# A nanobody interface on a Burkholderiaceae TetR family regulator

This site on a TetR family transcriptional regulator from Burkholderiaceae mixes nonpolar helical surface with charged, mostly acidic side chains. A binder has to cover the nonpolar parts while leaving the charges with either water or a polar partner.

Target sequence: MREVARELGVDAALIAHHFGTKETLWLAVVEQIAELAVPMFDAMRALRTSPLPHRDRVRRAIELCVDHEFDEPDMGMFFSTAATEVGGRLDRLQEQIVRPYYDVMFPLLSDAVEAGVIRPVEPTVLFFMIASAIGTTVSYSHMMLEYTSLPTQPDAFRKAVVDVAFNVVGG

Starting nanobody: QVQLQESGGGLVQAGGSLRLSCAASGNTFILSSKGWYRQAPGKEREFVAAIFSDDESIYADSVKGRFTISRDNAKNTVYLQMNSLKPEDTAVYYCASFRFSYWGQGTQVTVSS

Computed backbone of the complex, before any changes:
């Protein structure tokens, strides 16, 4: 809250004076995260109509998600924080981030399951597991440094996250 | 952290060709996916093409068969070869790393009929 106020150049006392200002800042963050993800969503929509085999469409979608998370690690941290939200905040998160993400990713997973090129698992559960795992792994990679130096090797780390996530989907 | 600079735009007659370049500097994620987007006056920004870490690529239906995305990892540069240009391709073209720290100023492509 205070850090966002400083970034926007607004007086903290002015923000505290307005009823609902914390909710307004929350919504602004959600909108920003959603806007930054639009290019990724557009590329994923193109995957579904591409000539790539269904299995490859899933791998490329995972690559796009991983690359986006390296750019916007706040998205993974935001999902983690928002997991306990209810009411209006949950509604906005669902509408602006989760639904658009699900709408582009679920068809790719579902098509691959139906084509028999990934394991016959429930695609909605798979979506939530993969999205959460990618976000958390990339956003919290500093914890990983206690156990491996892999996060200090950017291209190798990226490849490892993509490979592991793709193995999870049974590809 | 990442800075993107597009170049190679210009005015061209329908049926002509242009090659756009996007030089990236800053970070070390050379193998990340890269893309091209465009925005025509009064329209939303739209996806054009993306290239993946192993040079596999995908295209919007409107440009498929006419545009080719490629990259030179040694120069950290992405290219968009645009052939058989149509007036409908007139737009400002933006490159993106799917590390979307910045959209550059873009490069104007104008296709006259």
């Amino acid at each position: 809250m205070r850090e966002v106020a400083r970034e926007l150049g607004v007086d903290a006392a002015l923000i505290a004076h307005h009823f609902g200002t914390k909710e307004t800042l929350w919504l602004a963050v959600v909108e920003q995260i959603a806007e930054l993800a639009v290019p990724m969503f557009d590329a994923m929509r193109a995957l579904r109509t591409s000539p790539l085999p269904h299995r490859d469409r899933v791998r490329r979608a995972i690559e796009l998600c991983v690359d986006h998370e390296f750019d916007e690690p706040d998205m993974g941290m935001f999902f983690s924080t928002a997991a306990t939200e209810v009411g209006g905040r949950l509604d906005r998160l669902q509408e602006q981030i989760v639904r658009p993400y699900y709408d582009v990713m679920f068809p790719l997973l579902s098509d691959a399951v139906e084509a028999g090129v990934i394991r016959p698992v429930e695609p909605t559960v798979l979506f939530f597991m993969i999205a959460s795992a990618i976000g958390t792994t990339v956003s919290y990679s500093h914890m990983m440094l206690e156990y491996t130096s892999l996060p200090t090797q950017p291209d190798a780390f990226r490849k490892a996250v993509v490979d592991v996530a793709f193995n999870v989907v049974g590809g | 952290q990442v800075q993107l600079q597009e170049s190679g735009g210009g005015l061209v007659q329908a049926g002509g060709s242009l090659r756009l370049s996007c030089a990236a500097s800053g970070n070390t994620f050379i193998l990340s996916s890269k893309g091209w987007y465009r925005q025509a006056p009064g329209k939303e920004r739209e996806f054009v093409a993306a290239i993946f870490s192993d040079d596999e690529s995908i295209y919007a239906d409107s440009v498929k068969g006419r545009f080719t995305i490629s990259r030179d990892n040694a120069k950290n540069t992405v290219y968009l070869q645009m052939n058989s240009l149509k007036p409908e391709d007139t737009a400002v073209y933006y490159c993106a790393s799917f590390r979307f720290s910045y959209w550059g100023q873009g490069t104007q492509v104008t296709v006259s009929s």

All structures and outcomes here are computed predictions, not measurements, and real binding may differ. Numbering runs sequentially along each chain, and residues belong to the binder unless marked as the target's. Each step edits the parent sequence, the best design so far, which stays unchanged unless an edit is carried forward.

## CDR1 and CDR2 side chains

The Phe29→Asn variant shows poorer predicted binding. Phe29, in CDR1, has no stable partner, whereas Asn rests against target Asp155 and hydrogen-bonds to it. The bond may not repay the cost of taking both polar groups out of water.

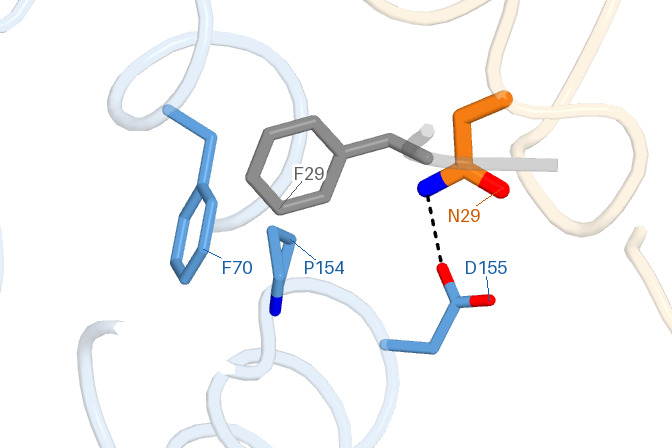
Phe29→Asn, with the old side chain gray, the new one orange, and target Phe70, Pro154 and Asp155 blue. Dashes in these pictures mark polar contacts in a single prediction; the text counts only contacts that most of the models share.

From what the model says, Ile58→Arg likely diminishes binding greatly. In CDR2, Ile58 covers target Ala46, Leu47 and Leu52; with Arg, the nanobody cannot be placed reliably. A long, charged side chain probably suits this nonpolar patch badly.

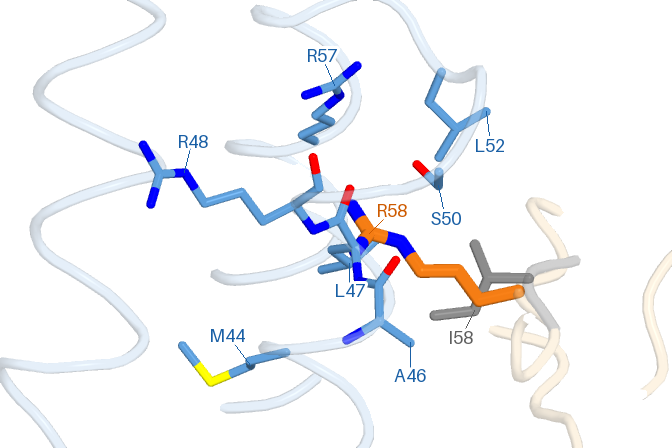
Ile58→Arg, overlaid on the parent pose, near target Ala46, Leu47 and Leu52.

In silico, the Phe52→Asn variant's affinity falls far below that of the parent sequence. The CDR2 ring lies against target Arg60, Glu63 and Leu64, and without it no dependable complex emerges. A small amide probably cannot cover the leucine and the carbon stems of its charged neighbours.

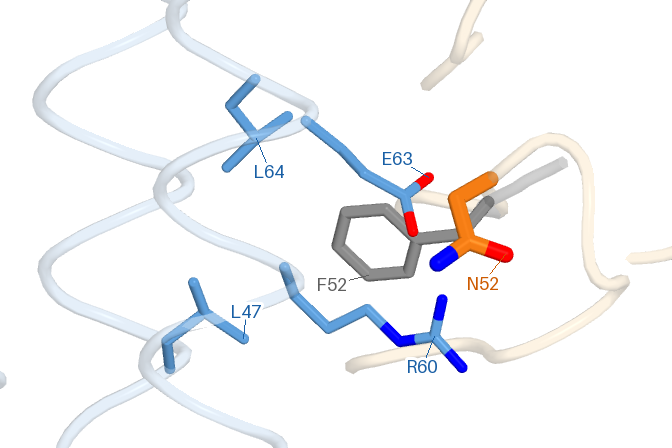
Phe52→Asn, overlaid on the parent pose, near target Leu47, Arg60, Glu63 and Leu64.

With Leu31→Lys, the binder's predicted hold is much looser. Leu31 in CDR1 leans on target Asp155. Lysine could in principle pair with that acid, yet the binding mode becomes uncertain, so an opposite charge alone appears insufficient.

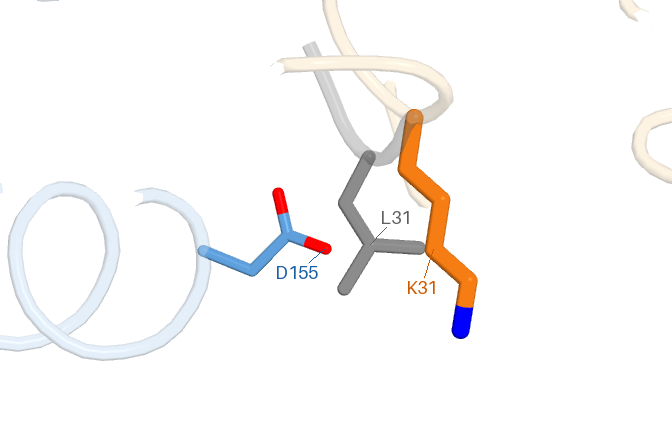
Leu31→Lys beside target Asp155.

## The base of CDR3 and the CDR2 turn

The Ser97→Arg variant shows far poorer modelled binding. Ser97 makes no consistent contact with the target, and the variant has no trustworthy placement. Contacts do not explain this, though a bulky residue might disturb CDR3.

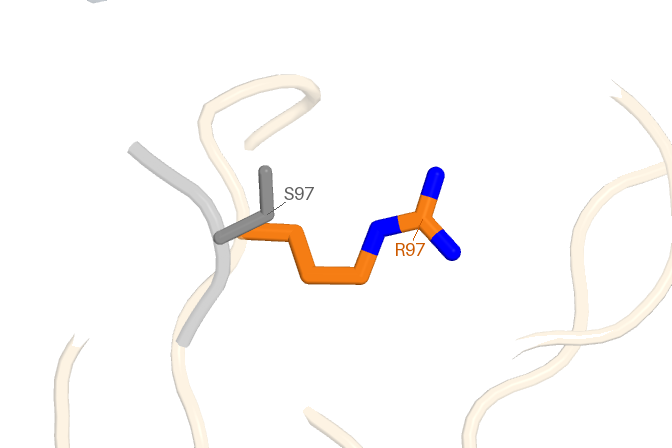
Ser97→Arg, with no target residue close enough to draw.

The model suggests that Asp54→Trp sharply diminishes binding. Asp54 forms a salt bridge with target Arg60, while Trp leaves the docking unresolved. Lost charge, added bulk or both could be responsible.

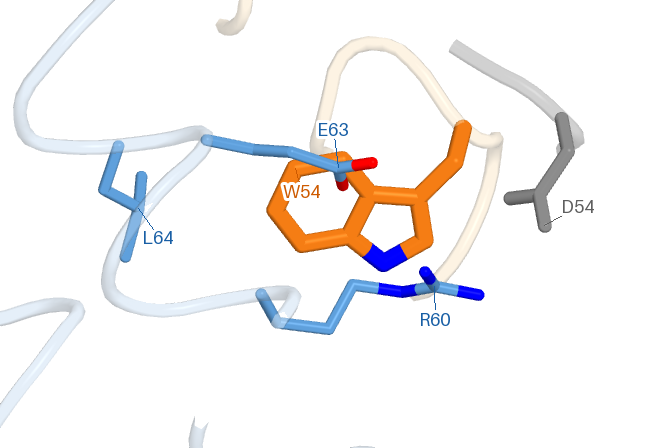
Asp54→Trp near target Arg60, Glu63 and Leu64.

## The CDR1 edge and the central helix

For Phe29→Leu, computed affinity improves over the parent sequence, and the edit is carried forward. Where Phe has no lasting contact, Leu settles against target Phe70 and Pro154. Its smaller, branched shape seems to fit this nonpolar surface better than a rigid ring.

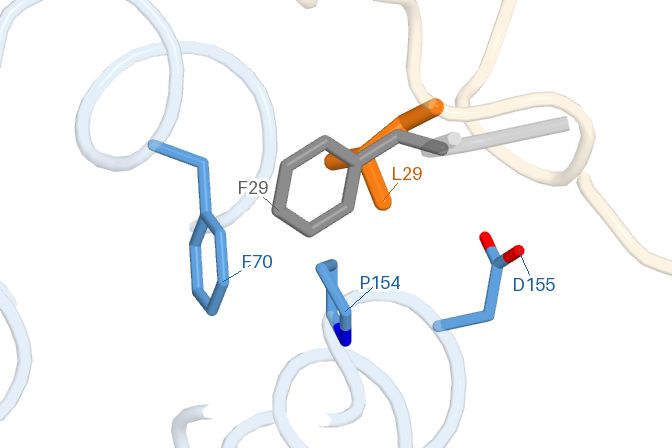
Phe29→Leu near target Phe70, Pro154 and Asp155.

Phe52→Ile makes the expected hold much looser. In the current parent, the ring spans target Leu47, Arg60, Glu63 and Leu64; Ile yields no convincing complex. Taken with the Asn result, this suggests a need for a broad, flat side chain, beyond hydrophobicity alone.

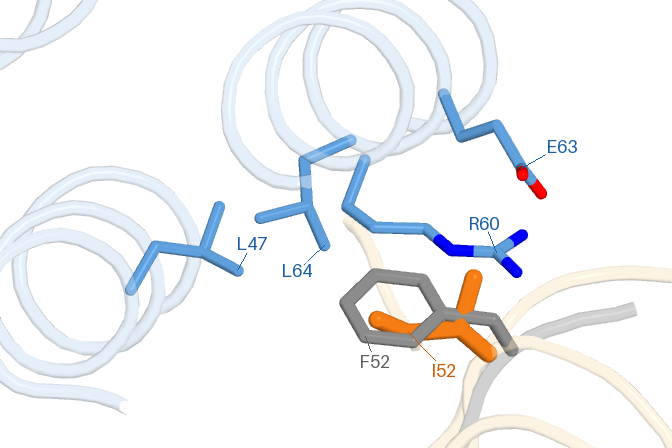
Phe52→Ile, overlaid on the parent pose, near target Leu47, Arg60, Glu63 and Leu64.

The Ser33→Asp variant shows much poorer predicted binding. Ser33 hydrogen-bonds to target Asp67 through both backbone and side chain, whereas the variant cannot be positioned with confidence. Replacing a hydroxyl donor with a carboxylate probably sets like charges against each other.

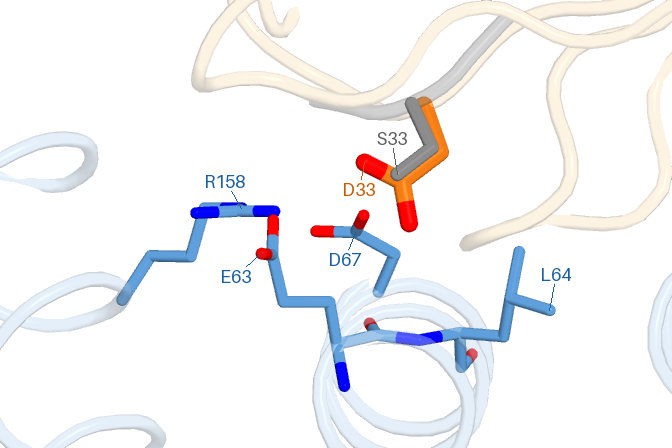
Ser33→Asp, overlaid on the parent pose, near target Glu63, Leu64, Asp67 and Arg158.

According to the model, Leu31→Asn likely diminishes binding. Leu31 lies against target Asp155 and bonds to it through the backbone; Asn only grazes target Asp155 and Arg158. Elsewhere, Phe52 loses contact with target Glu63, and Arg99 trades its salt bridge to target Asp71 for a hydrogen bond between backbones. As Lys also fares poorly, leucine's nonpolar bulk may help seat the loop.

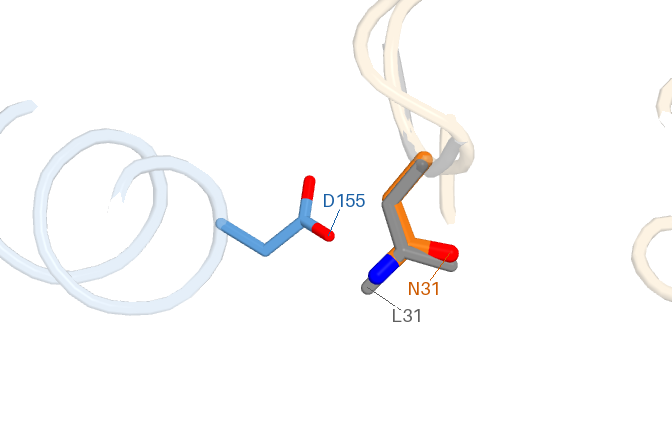
Leu31→Asn beside target Asp155.

In silico, the Ile30→Val variant's affinity is on par with the parent sequence, which keeps Ile. Both residues only brush target Asp155, so the missing carbon seems to matter little. A new contact between Arg99 and target Asp67 brings no evident benefit.

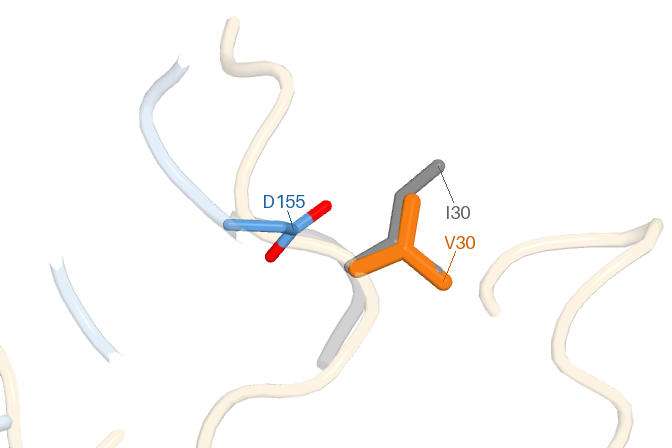
Ile30→Val beside target Asp155.

## Packing and hydrogen bonds across CDR1 and CDR2

With Ile58→Leu, the modelled hold is far looser. Ile reaches target Ala46, Leu47, Ser50 and Leu52, but Leu keeps only target Ala46 and Leu47, and Ser53 loses its hydrogen bond to target Glu63. The side chains are isomers, so the position of the branch probably matters.

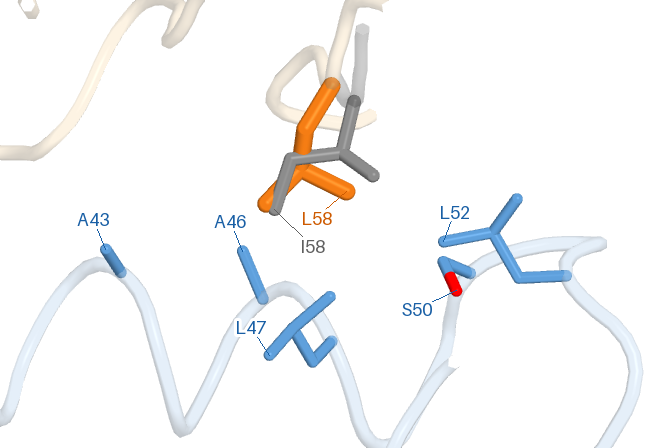
Ile58→Leu near target Ala43, Ala46, Leu47, Ser50 and Leu52.

The Ser32→Asn variant shows poorer computed binding. Ser32 skims target Asp67 and Arg158. Asn presses against that aspartate, but the bond from Ser53 to target Glu63 disappears, suggesting that extra bulk here shifts neighbouring contacts.

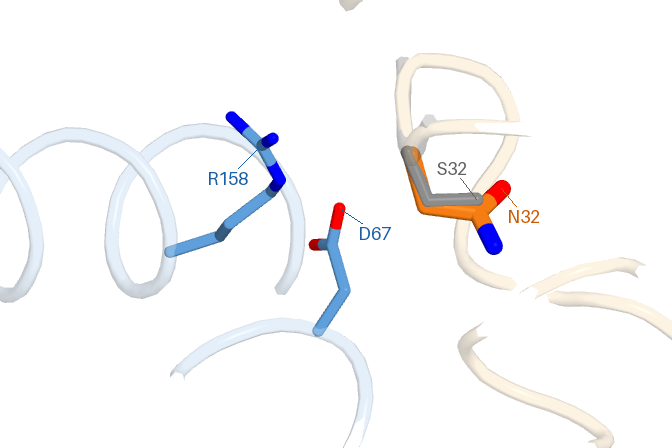
Ser32→Asn near target Asp67 and Arg158.

From what the model says, Leu29→Ser likely weakens binding severely. Packing against target Phe70 and Pro154 gives way to a hydrogen bond with target Asp155. Leu31 loses its backbone bond to that aspartate, and Phe52 and Ser53 both disengage from target Glu63. As with Asn29, a polar bond here seems a poor substitute for nonpolar bulk.

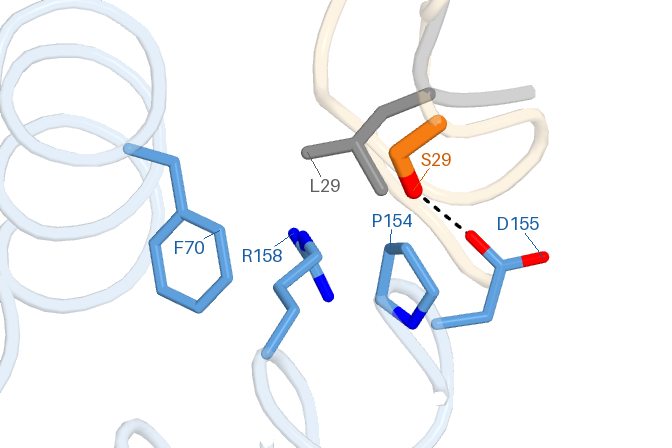
Leu29→Ser near target Phe70, Pro154, Asp155 and Arg158.

For Ser53→Gly, predicted affinity declines relative to the parent sequence. Serine hydrogen-bonds to target Glu63, which glycine hardly reaches. The missing hydroxyl is the likely cause, perhaps along with a more flexible CDR2.

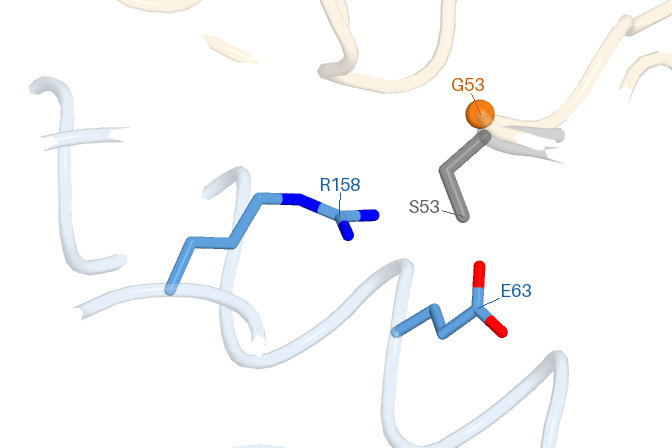
Ser53→Gly near target Glu63 and Arg158.

## CDR3 and the surface around target Asp67

Arg99→Ala tightens the predicted hold and is carried forward. Arg99 lies against target Asp71 and forms a salt bridge with it, while Ala makes only glancing contact with target Asp67, His68 and Asp71. The contacts alone do not explain the gain; immobilising and desolvating arginine may cost more than the bridge returns.

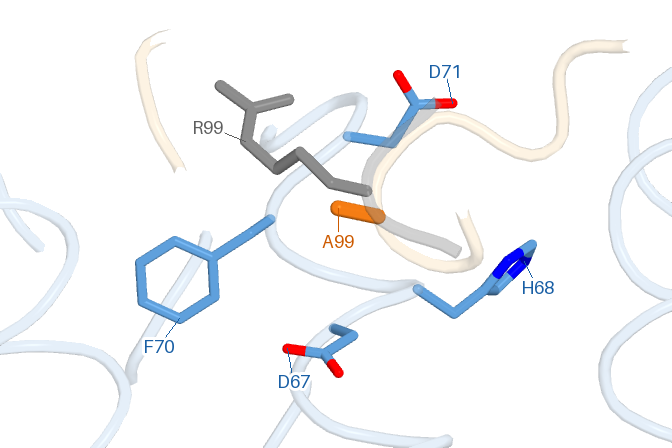
Arg99→Ala near target Asp67, His68, Phe70 and Asp71.

The Ser32→His variant shows far poorer modelled binding. Like Ser, His lightly touches target Asp67 and Arg158, but it no longer reaches target Asp155. Ile30 and Leu31 also lose their backbone bonds to target Asp155. Together with Asn32, this suggests that CDR1 needs a small residue here.

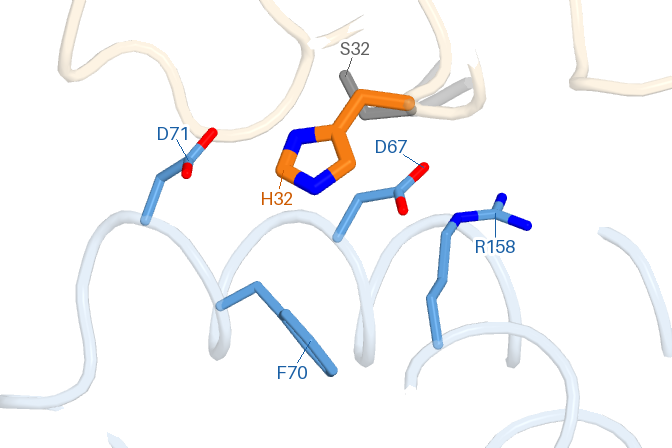
Ser32→His near target Asp67, Phe70, Asp71 and Arg158.

The model indicates that Phe98→Tyr likely enhances binding, and the edit is kept. Tyr retains the ring's contacts with target Ala43 and Leu64 and adds target Pro39 and Met40. Phe52 also regains contact with target Leu47, and Ser101 gains a hydrogen bond to target Asp71. No hydrogen bond to the target appears for the new hydroxyl, so the benefit may come from fuller packing and a reseated CDR3.

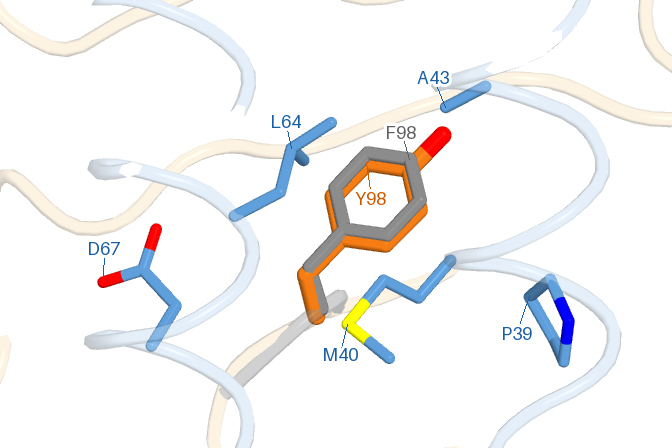
Phe98→Tyr near target Pro39, Met40, Ala43, Leu64 and Asp67.

## The whole interface

The best design carries Phe29→Leu + Phe98→Tyr + Arg99→Ala. It is predicted to bind far better than the starting nanobody, with a confidently modelled interface.

Final sequence: QVQLQESGGGLVQAGGSLRLSCAASGNTLILSSKGWYRQAPGKEREFVAAIFSDDESIYADSVKGRFTISRDNAKNTVYLQMNSLKPEDTAVYYCASYAFSYWGQGTQVTVSS

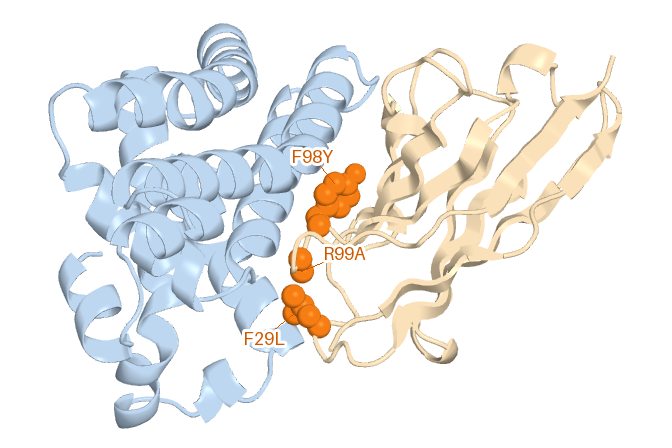
The final complex, with the target pale blue, the binder pale orange and the changed side chains as orange spheres.

The predictions favor closely fitted packing: Leu29 against target Phe70 and Pro154, aromatic Phe52 across target Leu47, Arg60, Glu63 and Leu64, β-branched Ile58 on target Ala46, Leu47 and Leu52, and Tyr98 among target Pro39, Met40, Ala43 and Leu64. Framework Tyr37, Phe47 and Trp103 add aromatic contacts, although no step tests them.

Around that packing, the predictions favor short polar partners: Ser33 for target Asp67, Ser53 for target Glu63 and Asp54 for target Arg60. The backbone at positions 30 and 31 engages target Asp155, with Ile or Val acceptable at 30 and Leu preferred at 31. Small residues are favored at 32, 97 and 99. The changes to avoid, on these predictions, are polar or charged replacements at 29, 31, 52 and 58, an acid facing target Asp67, and even the conservative-looking swaps to Ile at 52 or Leu at 58.